Nanobody variants against Golgi-associated plant pathogenesis-related protein 1

The target is Golgi-associated plant pathogenesis-related protein 1 from Rhabditida.

Target sequence: MSLDSAAFCQQILEAHNRLRQQHGSPALTMSSDLSEQAQHWAEKLAARRHLAYCELPGIGENITFFPIWIDGEKVVEHWYSENMKYEYDTPGWQAGTNYFTQIVWKTTEEIGVGRAFVLPDTTDGNADMTTHAGNLNEQVVVAFYRPAGNNNRVGQFAANVHKPTNVNSIGQE

Starting nanobody, numbered sequentially rather than by an antibody scheme: QLQLVESGGGLVQAGGSMRLSCAASRNFGIRSMGWHRQAPGKQRELVAKIIFEWPQESDSVKGRFTISRDNTKNTVYLQMNSLKVEDTAVYYCAAQLEDSFPNYWGQGTQVTVSS

Predicted complex (target, then binder):
């Protein structure tokens, strides 16, 4: 597992693109300006110690707090695991599937990635400890997407979230 | 909101084993569940925590205690083996929601390890 930020972001990009290929979506490219914005937001969330969305216009967001040892591939696997809840026969917004649908959203072109490390929550009973018994450091991972997915207009989910295949279909959806 | 119901505490001899259980009132939107303990005159300390599917035990119990979650993800267990007198404490179940930092807490269950 790498804690190097460049390697972490590359793992996230590569995991996205493997899954997107399976769903017939074009590969994303890493955007430096989105990554700067994602990094800034990650630092704010680490200081606040709770999730909040940045809500930048036209930008999609996947944000989660993970154990510090989780690498970028595992981050994307966790977000993607929502695919098991998504009903393709009734396309649209579905509770608990938005991380997945953003990952595979066909018209999204760019991703930016940021992460920040969060100190252990001393209010959970670690207050006043002077020894370094086991410690659960966390990281917050922020992915920003442009153009944003998860557009709930009629037809948008059907057009952008497709069933997986082994390879991209040739001549067929 | 979230409610946590603990069970499984009691009296056990040193070297023995015990399993604690904690059931959450729902199985969605929970980021983590875990166990803290508080011995008399001491601060409450983290014993073990499972974040999503990733368990971790504190150094003080690593190798002896194992945290796990059932297939429904609404019940967490703490398997405590090779118990020592110093493990005597009130054990509290704790949980965090995906969108909330403060813990929800159970009422606590006493674990007493006799020599």
């Amino acid at each position: 597992m790498s804690l190097d930020s460049a390697a972490f972001c590359q793992q996230i990009l590569e995991a996205h693109n493997r899954l997107r290929q399976q769903h017939g979506s074009p590969a994303l490219t890493m955007s430096s300006d989105l990554s700067e914005q994602a990094q800034h937001w990650a630092e704010k969330l680490a200081a606040r110690r709770h999730l909040a969305y940045c809500e930048l216009p036209g930008i999609g967001e996947n944000i989660t707090f993970f154990p510090i040892w989780i690498d970028g591939e595992k981050v994307v696997e966790h977000w993607y695991s929502e695919n098991m809840k998504y009903e393709y026969d009734t396309p649209g917004w579905q509770a608990g599937t938005n991380y997945f649908t953003q990952i595979v959203w066909k018209t999204t072109e760019e991703i930016g990635v940021g992460r920040a490390f969060v100190l252990p929550d001393t209010t959970d009973g670690n207050a006043d400890m002077t020894t370094h018994a086991g410690n659960l450091n966390e990281q917050v991972v922020v992915a920003f997407y442009r153009p944003a997915g998860n557009n709930n207009r009629v037809g948008q989910f059907a057009a952008n979230v497709h069933k997986p295949t082994n390879v991209n279909s040739i001549g067929q959806e | 909101q979230l409610q946590l119901v603990e069970s499984g505490g009691g009296l056990v001899q040193a070297g023995g084993s015990m399993r604690l259980s904690c059931a959450a009132s729902r199985n969605f939107g929970i980021r983590s569940m875990g166990w803290h303990r508080q011995a008399p005159g001491k601060q409450r300390e983290l014993v073990a925590k499972i974040i999503f599917e990733w368990p971790q035990e504190s150094d003080s119990v690593k190798g002896r205690f194992t945290i796990s979650r059932d297939n429904t993800k609404n019940t967490v267990y703490l398997q405590m083996n090779s118990l020592k007198v110093e493990d005597t404490a009130v054990y509290y179940c704790a949980a965090q929601l995906e969108d909330s930092f403060p813990n929800y807490w159970g009422q606590g269950t006493q674990v007493t390890v006799s020599s």

Every structure and binding outcome here is a prediction, with no measurement behind it.

1. Trp54Gln, in the nanobody's CDR2, gives a large predicted loss against the starting design, which remains the baseline. The tryptophan lies against target Phe66, Pro67, Ile70 and His78, a mostly nonpolar patch well suited to a broad indole ring. With glutamine the nanobody cannot be placed reliably, presumably because a smaller, polar side chain covers that patch poorly.

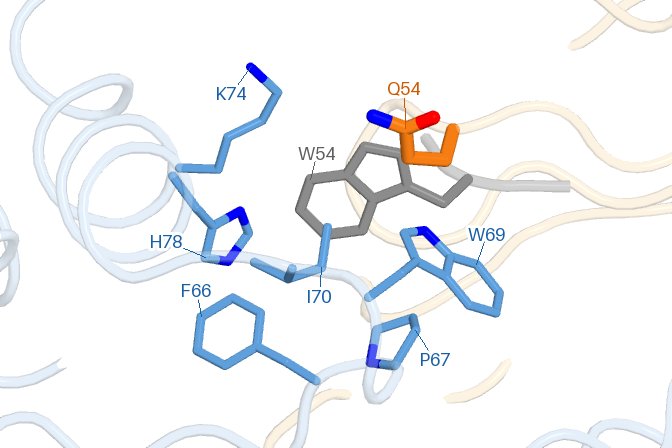
Trp54Gln, with the old side chain in gray, the new one in orange, and target residues including Phe66, Pro67, Ile70 and His78 in blue. Dashes in these pictures mark polar contacts in a single prediction; the text counts only contacts that most of the models share.

2. Gln56Gly, also in CDR2, is predicted to bind more tightly and becomes the baseline. Glutamine rests against target Trp69 and Leu136, whereas glycine only grazes Leu136, so the local contacts alone do not explain the gain. The nanobody shifts, however, and its Trp54 now also reaches target Trp69. Removing the side chain may let the loop settle more favorably.

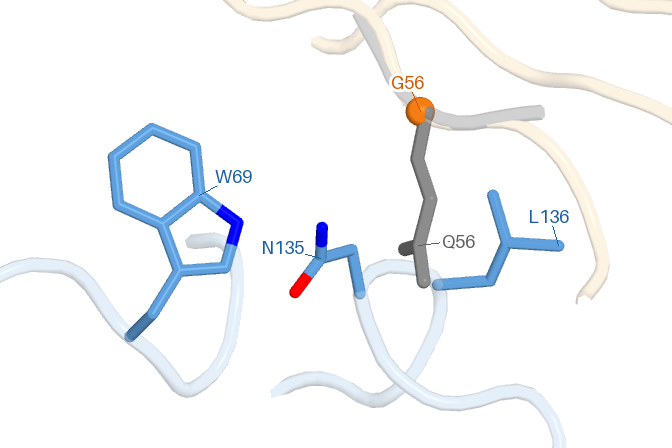
Gln56Gly beside target Trp69, Asn135 and Leu136.

3. Phe52Leu/Glu57Tyr, in CDR2, ranks about level with the baseline and is not kept. Leucine retains the phenylalanine's contact with target His78 but exchanges Thr64 for Phe66, while binder residue 57 only skims target Leu136 in either form. The pose moves: binder Lys49 loses its salt bridge to target Glu138, binder Lys49 and Ile51 meet target Leu136, and binder Arg31 hydrogen-bonds to the backbone of target Arg49. These trades appear to cancel.

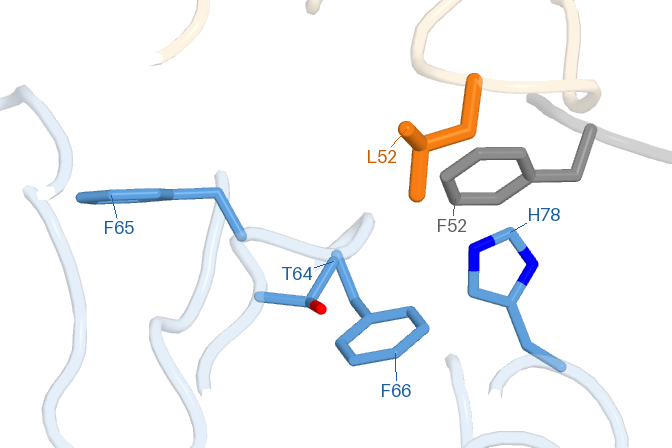
Phe52Leu with target Thr64, Phe65, Phe66 and His78.

4. Trp54Phe/Gly56Gln ranks far worse, so the baseline stands. Phenylalanine still reaches target Phe66, Pro67, Trp69 and Ile70, but no longer His78. The restored glutamine lies against target Leu136 and hydrogen-bonds to Trp69 and the Asn135 backbone, without rescuing the mutant. Glutamine already ranks below glycine at this position, but the larger drop here suggests that the smaller ring at 54 adds a cost of its own.

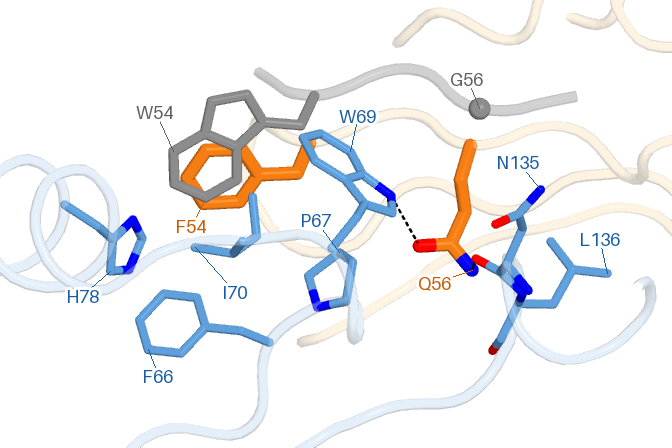
Trp54Phe/Gly56Gln among target Phe66, Pro67, Trp69, Ile70, His78, Asn135 and Leu136.

5. Arg31Leu, in CDR1, is predicted to bind more weakly and is dropped. Arginine leans on target Phe65, hydrogen-bonds to its backbone and forms a salt bridge with target Glu138. Leucine preserves only the nonpolar contact with Phe65. A new hydrogen bond from binder Gln96 to the backbone of target Arg49 apparently does not make up for the missing polar interactions.

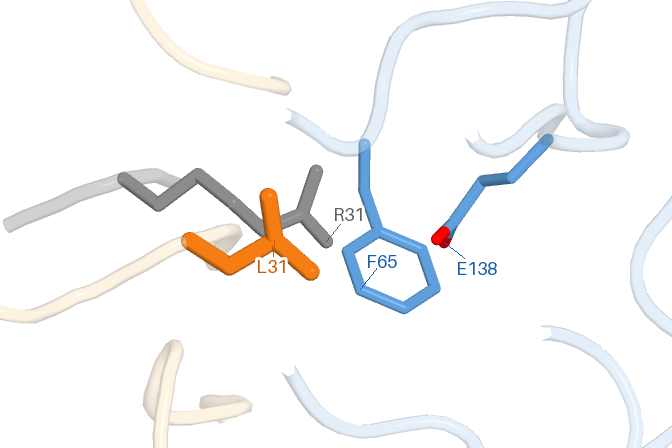
Arg31Leu next to target Phe65 and Glu138.

6. Glu53Asn/Trp54Val, in CDR2, brings a large predicted loss and is set aside. The nanobody adopts a different pose, in which valine reaches only Phe66 and Pro67 of the target patch that tryptophan covers. Binder Glu53 has just a marginal contact with target His78, and asparagine has no consistent partner. Losing the indole is the likelier cause, although this mutant does not separate the substitutions.

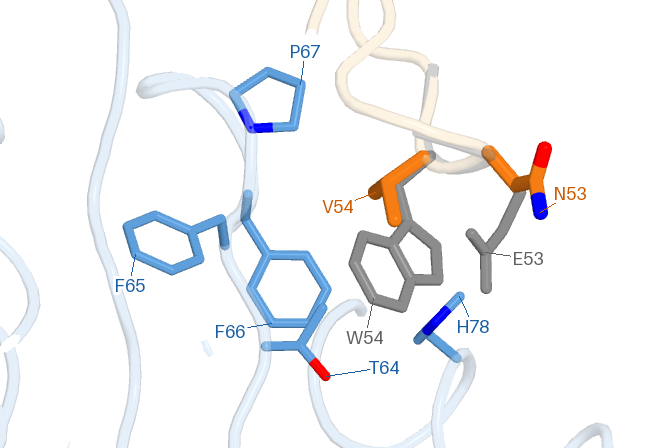
Glu53Asn/Trp54Val, with the old binder laid onto the new pose, near target Thr64, Phe65, Phe66, Pro67 and His78.

7. With Lys49His/Trp54Ile, again in CDR2, predicted binding is much weaker, and the baseline is unchanged. No dependable pose emerges, so only the old contacts can guide us. Histidine is shorter than lysine and mostly neutral, making it an unlikely replacement in the salt bridge to target Glu138. Isoleucine lacks the flat surface that tryptophan spreads between target Phe66, Trp69 and His78. Either substitution, or both, could be responsible.

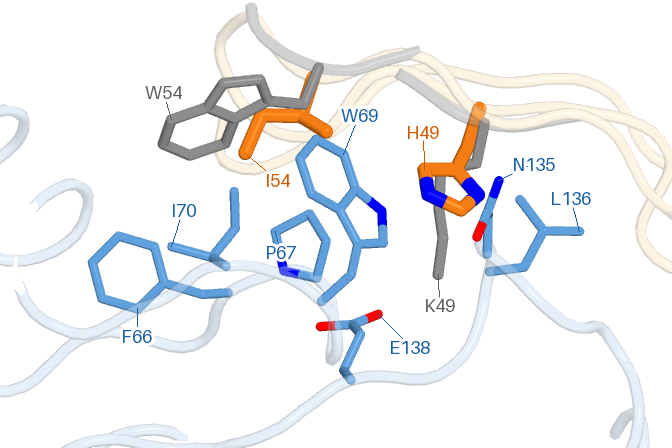
Lys49His/Trp54Ile laid onto the earlier design's pose, with target residues including Phe66, Trp69, Leu136 and Glu138.

8. Ile51Val/Glu98Ile, spanning CDR2 and CDR3, gives a predicted gain, and both substitutions enter the baseline. Valine keeps the contact with target Pro67 but withdraws from Glu138, and binder Lys49 now lies along target Leu136 and Glu138 while holding its salt bridge. Trimming a methyl group may give the lysine room. Binder Ile98 lightly brushes target Leu51, where glutamate has no stable contact, so it too may contribute.

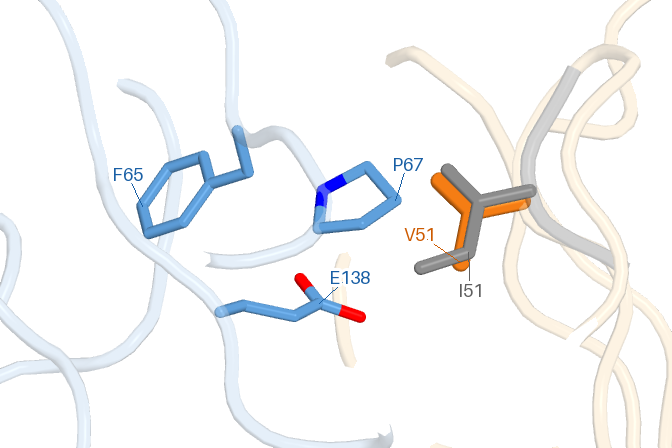
Ile51Val with target Phe65, Pro67 and Glu138.

9. Arg31Tyr ranks far worse than the new baseline and is not retained. Arginine's hydrogen bond to the target Phe65 backbone and its salt bridge to Glu138 give way to a complex too uncertain to interpret. Tyrosine has no positive charge, and its rigid ring may fit poorly where the flexible arginine lies.

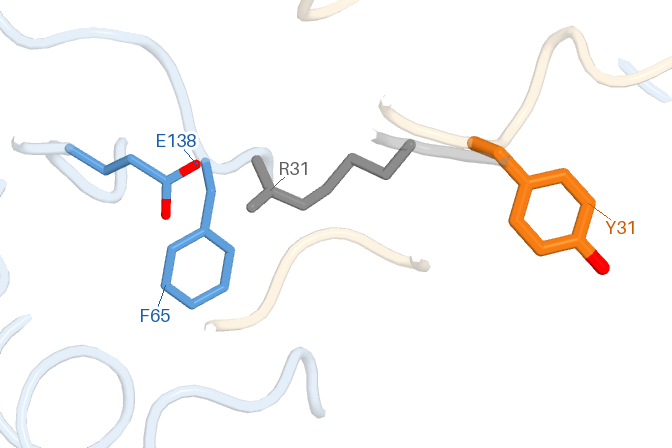
Arg31Tyr beside target Phe65 and Glu138.

10. Phe52Val/Glu57Ser produces a predicted loss, leaving the baseline as it is. Valine holds on to target His78 but loses Thr64, while binder residue 57 trades a faint contact with target Leu136 for a hydrogen bond from its own backbone to target Asn135. Binder Arg31 switches its hydrogen bond from the backbone of target Phe65 to that of Arg49, and binder Val51 picks up target Phe66 and Glu138. Since the Leu52 mutant holds level, valine may simply be too short, though both mutants also alter position 57.

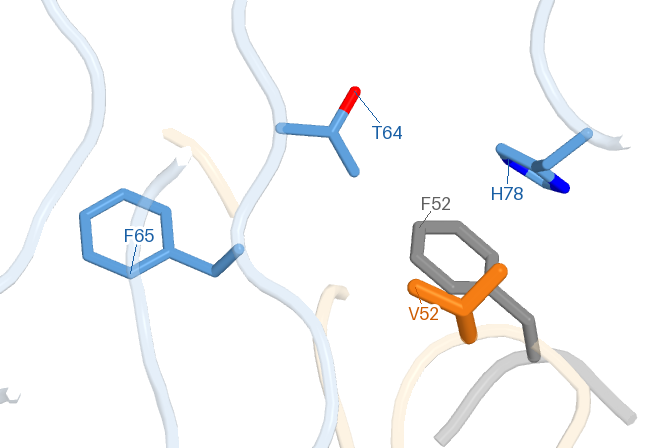
Phe52Val near target Thr64, Phe65 and His78.

11. Lys49Leu/Val51Phe is predicted to bind far more weakly and is discarded. The mutant has no trustworthy placement on the target. Leucine could in principle mimic the lysine's nonpolar contact with target Leu136, but not its salt bridge to Glu138, and phenylalanine puts a large ring where valine fits against target Pro67. Lost charge and crowding are both plausible causes.

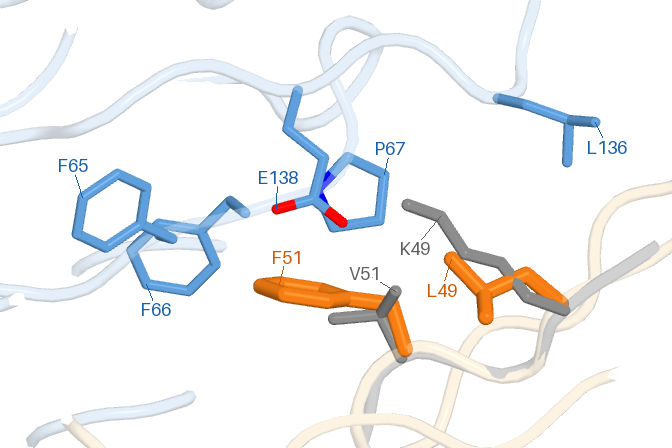
Lys49Leu/Val51Phe laid onto the earlier design's pose, with target Phe65, Phe66, Pro67, Leu136 and Glu138.

12. Arg31Trp causes a large predicted loss and goes no further. As with tyrosine, the binding mode is left unresolved, and the charge that pairs with target Glu138 is gone. Leucine also lacks that charge yet costs less, which suggests that aromatic bulk beside target Phe65 carries an extra penalty.

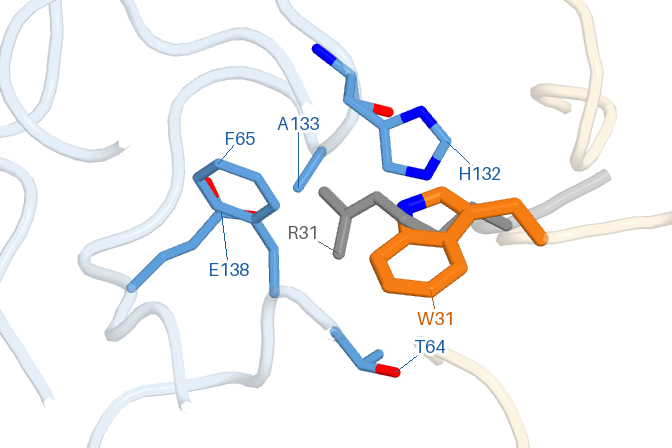
Arg31Trp among target Thr64, Phe65, His132, Ala133 and Glu138.

13. Ile98Leu/Asp99Ser, in CDR3, leaves predicted binding essentially unchanged, and the baseline keeps Ile98 and Asp99. Leucine grazes target Leu51 just as isoleucine does. Serine comes into slight contact with target His50 and Leu51, whereas aspartate has no persistent partner. Both side chains seem too peripheral for these substitutions to matter much.

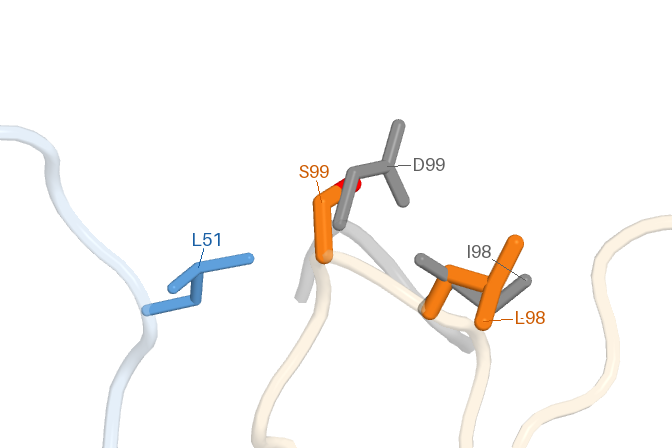
Ile98Leu/Asp99Ser beside target Leu51.

14. Phe101Leu/Pro102Arg, further along CDR3, ranks better and is carried forward as the baseline. Phenylalanine sits against target Arg49 and His50, while leucine nestles among Arg49, Phe65 and Val118 and makes a main-chain hydrogen bond with the Arg49 backbone. The backbones of binder Asp99 and target Leu51 also pair, and binder Lys49 gains a hydrogen bond to the backbone of target Leu136. Neither proline nor arginine at 102 engages the target steadily, but removing proline may free the loop to lie closer, so the gain cannot be assigned to leucine alone.

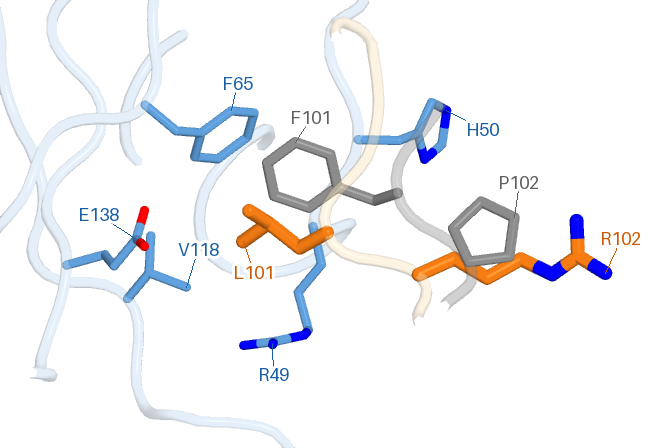
Phe101Leu/Pro102Arg with target Arg49, His50, Phe65, Val118 and Glu138.

15. Gly56Tyr/Leu101Gln is a large predicted loss, and neither substitution is kept. Tyrosine lies against target Trp69 and Leu136, where glycine only skims Asn135 and Leu136. The pose shifts, binder Trp54 loses target Trp69, and binder Lys49 loses its hydrogen bond to target Leu136. Binder Gln101 keeps leucine's neighbors and hydrogen-bonds to target Glu138, but gives up the backbone pairing with target Arg49. A bulky residue at 56 may compete with the binder's tryptophan for target Trp69, and a polar amide at 101 may suit its nonpolar surroundings less well.

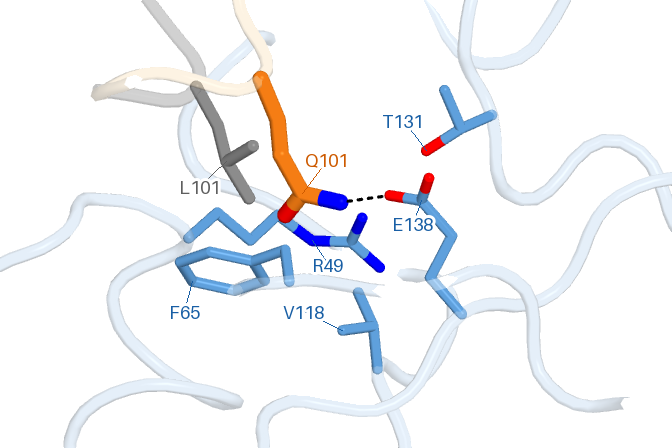
Leu101Gln among target Arg49, Phe65, Val118, Thr131 and Glu138.

16. Arg31Leu, now made on the current baseline, again ranks worse and is dropped. Leucine contacts target Phe65 but forfeits the hydrogen bond to its backbone and the salt bridge to Glu138. Elsewhere, binder Leu101 reaches target Glu138, and binder Lys49 no longer rests against target Leu136. The same result in two backgrounds strengthens the inference that arginine's charged end is what counts.

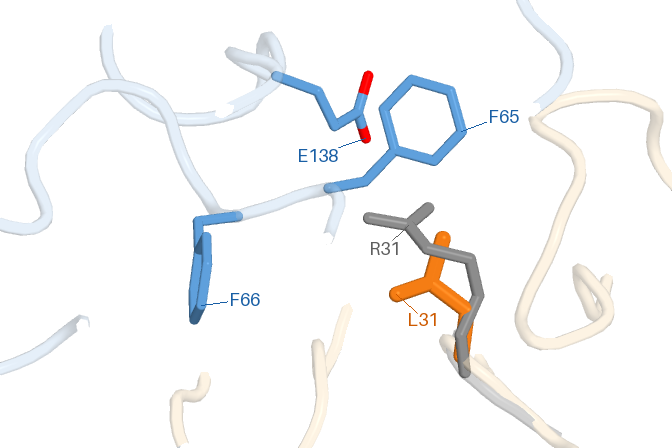
Arg31Leu with target Phe65, Phe66 and Glu138.

17. Val51Ile, a return to the starting residue, is predicted to bind more weakly, so valine stays. Isoleucine keeps target Pro67 and regains Glu138, but binder Lys49 loses its hydrogen bond to the backbone of target Leu136. This mutant isolates position 51 and supports the idea that the extra methyl group hinders the nearby lysine, even as it adds a contact of its own.

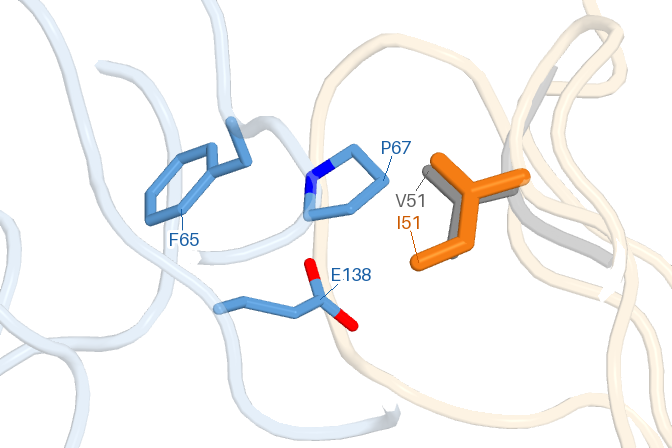
Val51Ile beside target Phe65, Pro67 and Glu138.

The best design overall is mutant 14, which carries Ile51Val/Gln56Gly/Glu98Ile/Phe101Leu/Pro102Arg. It ranks far better than the start, and its interface is predicted with confidence.

Final sequence: QLQLVESGGGLVQAGGSMRLSCAASRNFGIRSMGWHRQAPGKQRELVAKIVFEWPGESDSVKGRFTISRDNTKNTVYLQMNSLKVEDTAVYYCAAQLIDSLRNYWGQGTQVTVSS

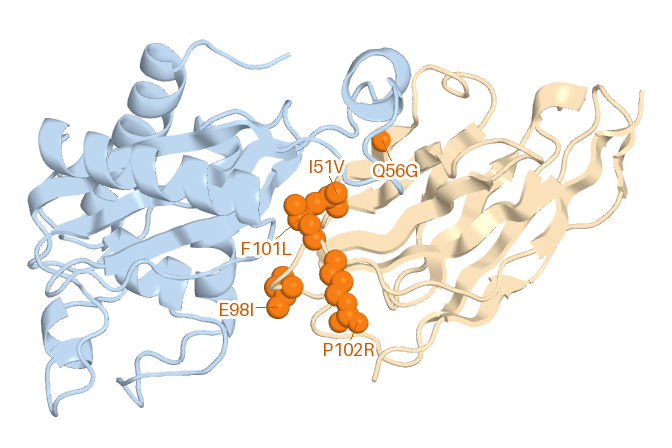
The whole final complex, with the target in pale blue, the binder in pale orange and the side chains that differ from the start as orange spheres.

Against this target, the predictions favor a tryptophan at binder position 54, spread over target Phe66, Pro67, Trp69, Ile70 and His78. Every mutant that replaces it ranks far worse, though only glutamine is tried alone. They also favor long, positively charged side chains around target Glu138: binder Arg31 and Lys49 both form salt bridges with it and hydrogen-bond to the target backbone, at Phe65 and Leu136 respectively. Binder Phe52 covers target Thr64 and His78, and leucine appears tolerable in its place. In the framework, binder Gln43 and Leu46 meet target Asn126 and Leu136 respectively, but neither is varied.

Around these anchors, smaller side chains tend to rank better, with valine preferred at binder position 51 and glycine at 56. The favored CDR3 combines Leu101 with Arg102, setting the leucine against target Phe65 and Val118 and pairing the loop's backbone with target Arg49 and Leu51. The predictions argue against uncharged and especially aromatic residues at binder position 31, anything smaller than tryptophan at 54, and added bulk at 51 or 56. On the weaker evidence of paired substitutions, they also disfavor removing the charge at 49, shortening 52 to valine or making 101 polar.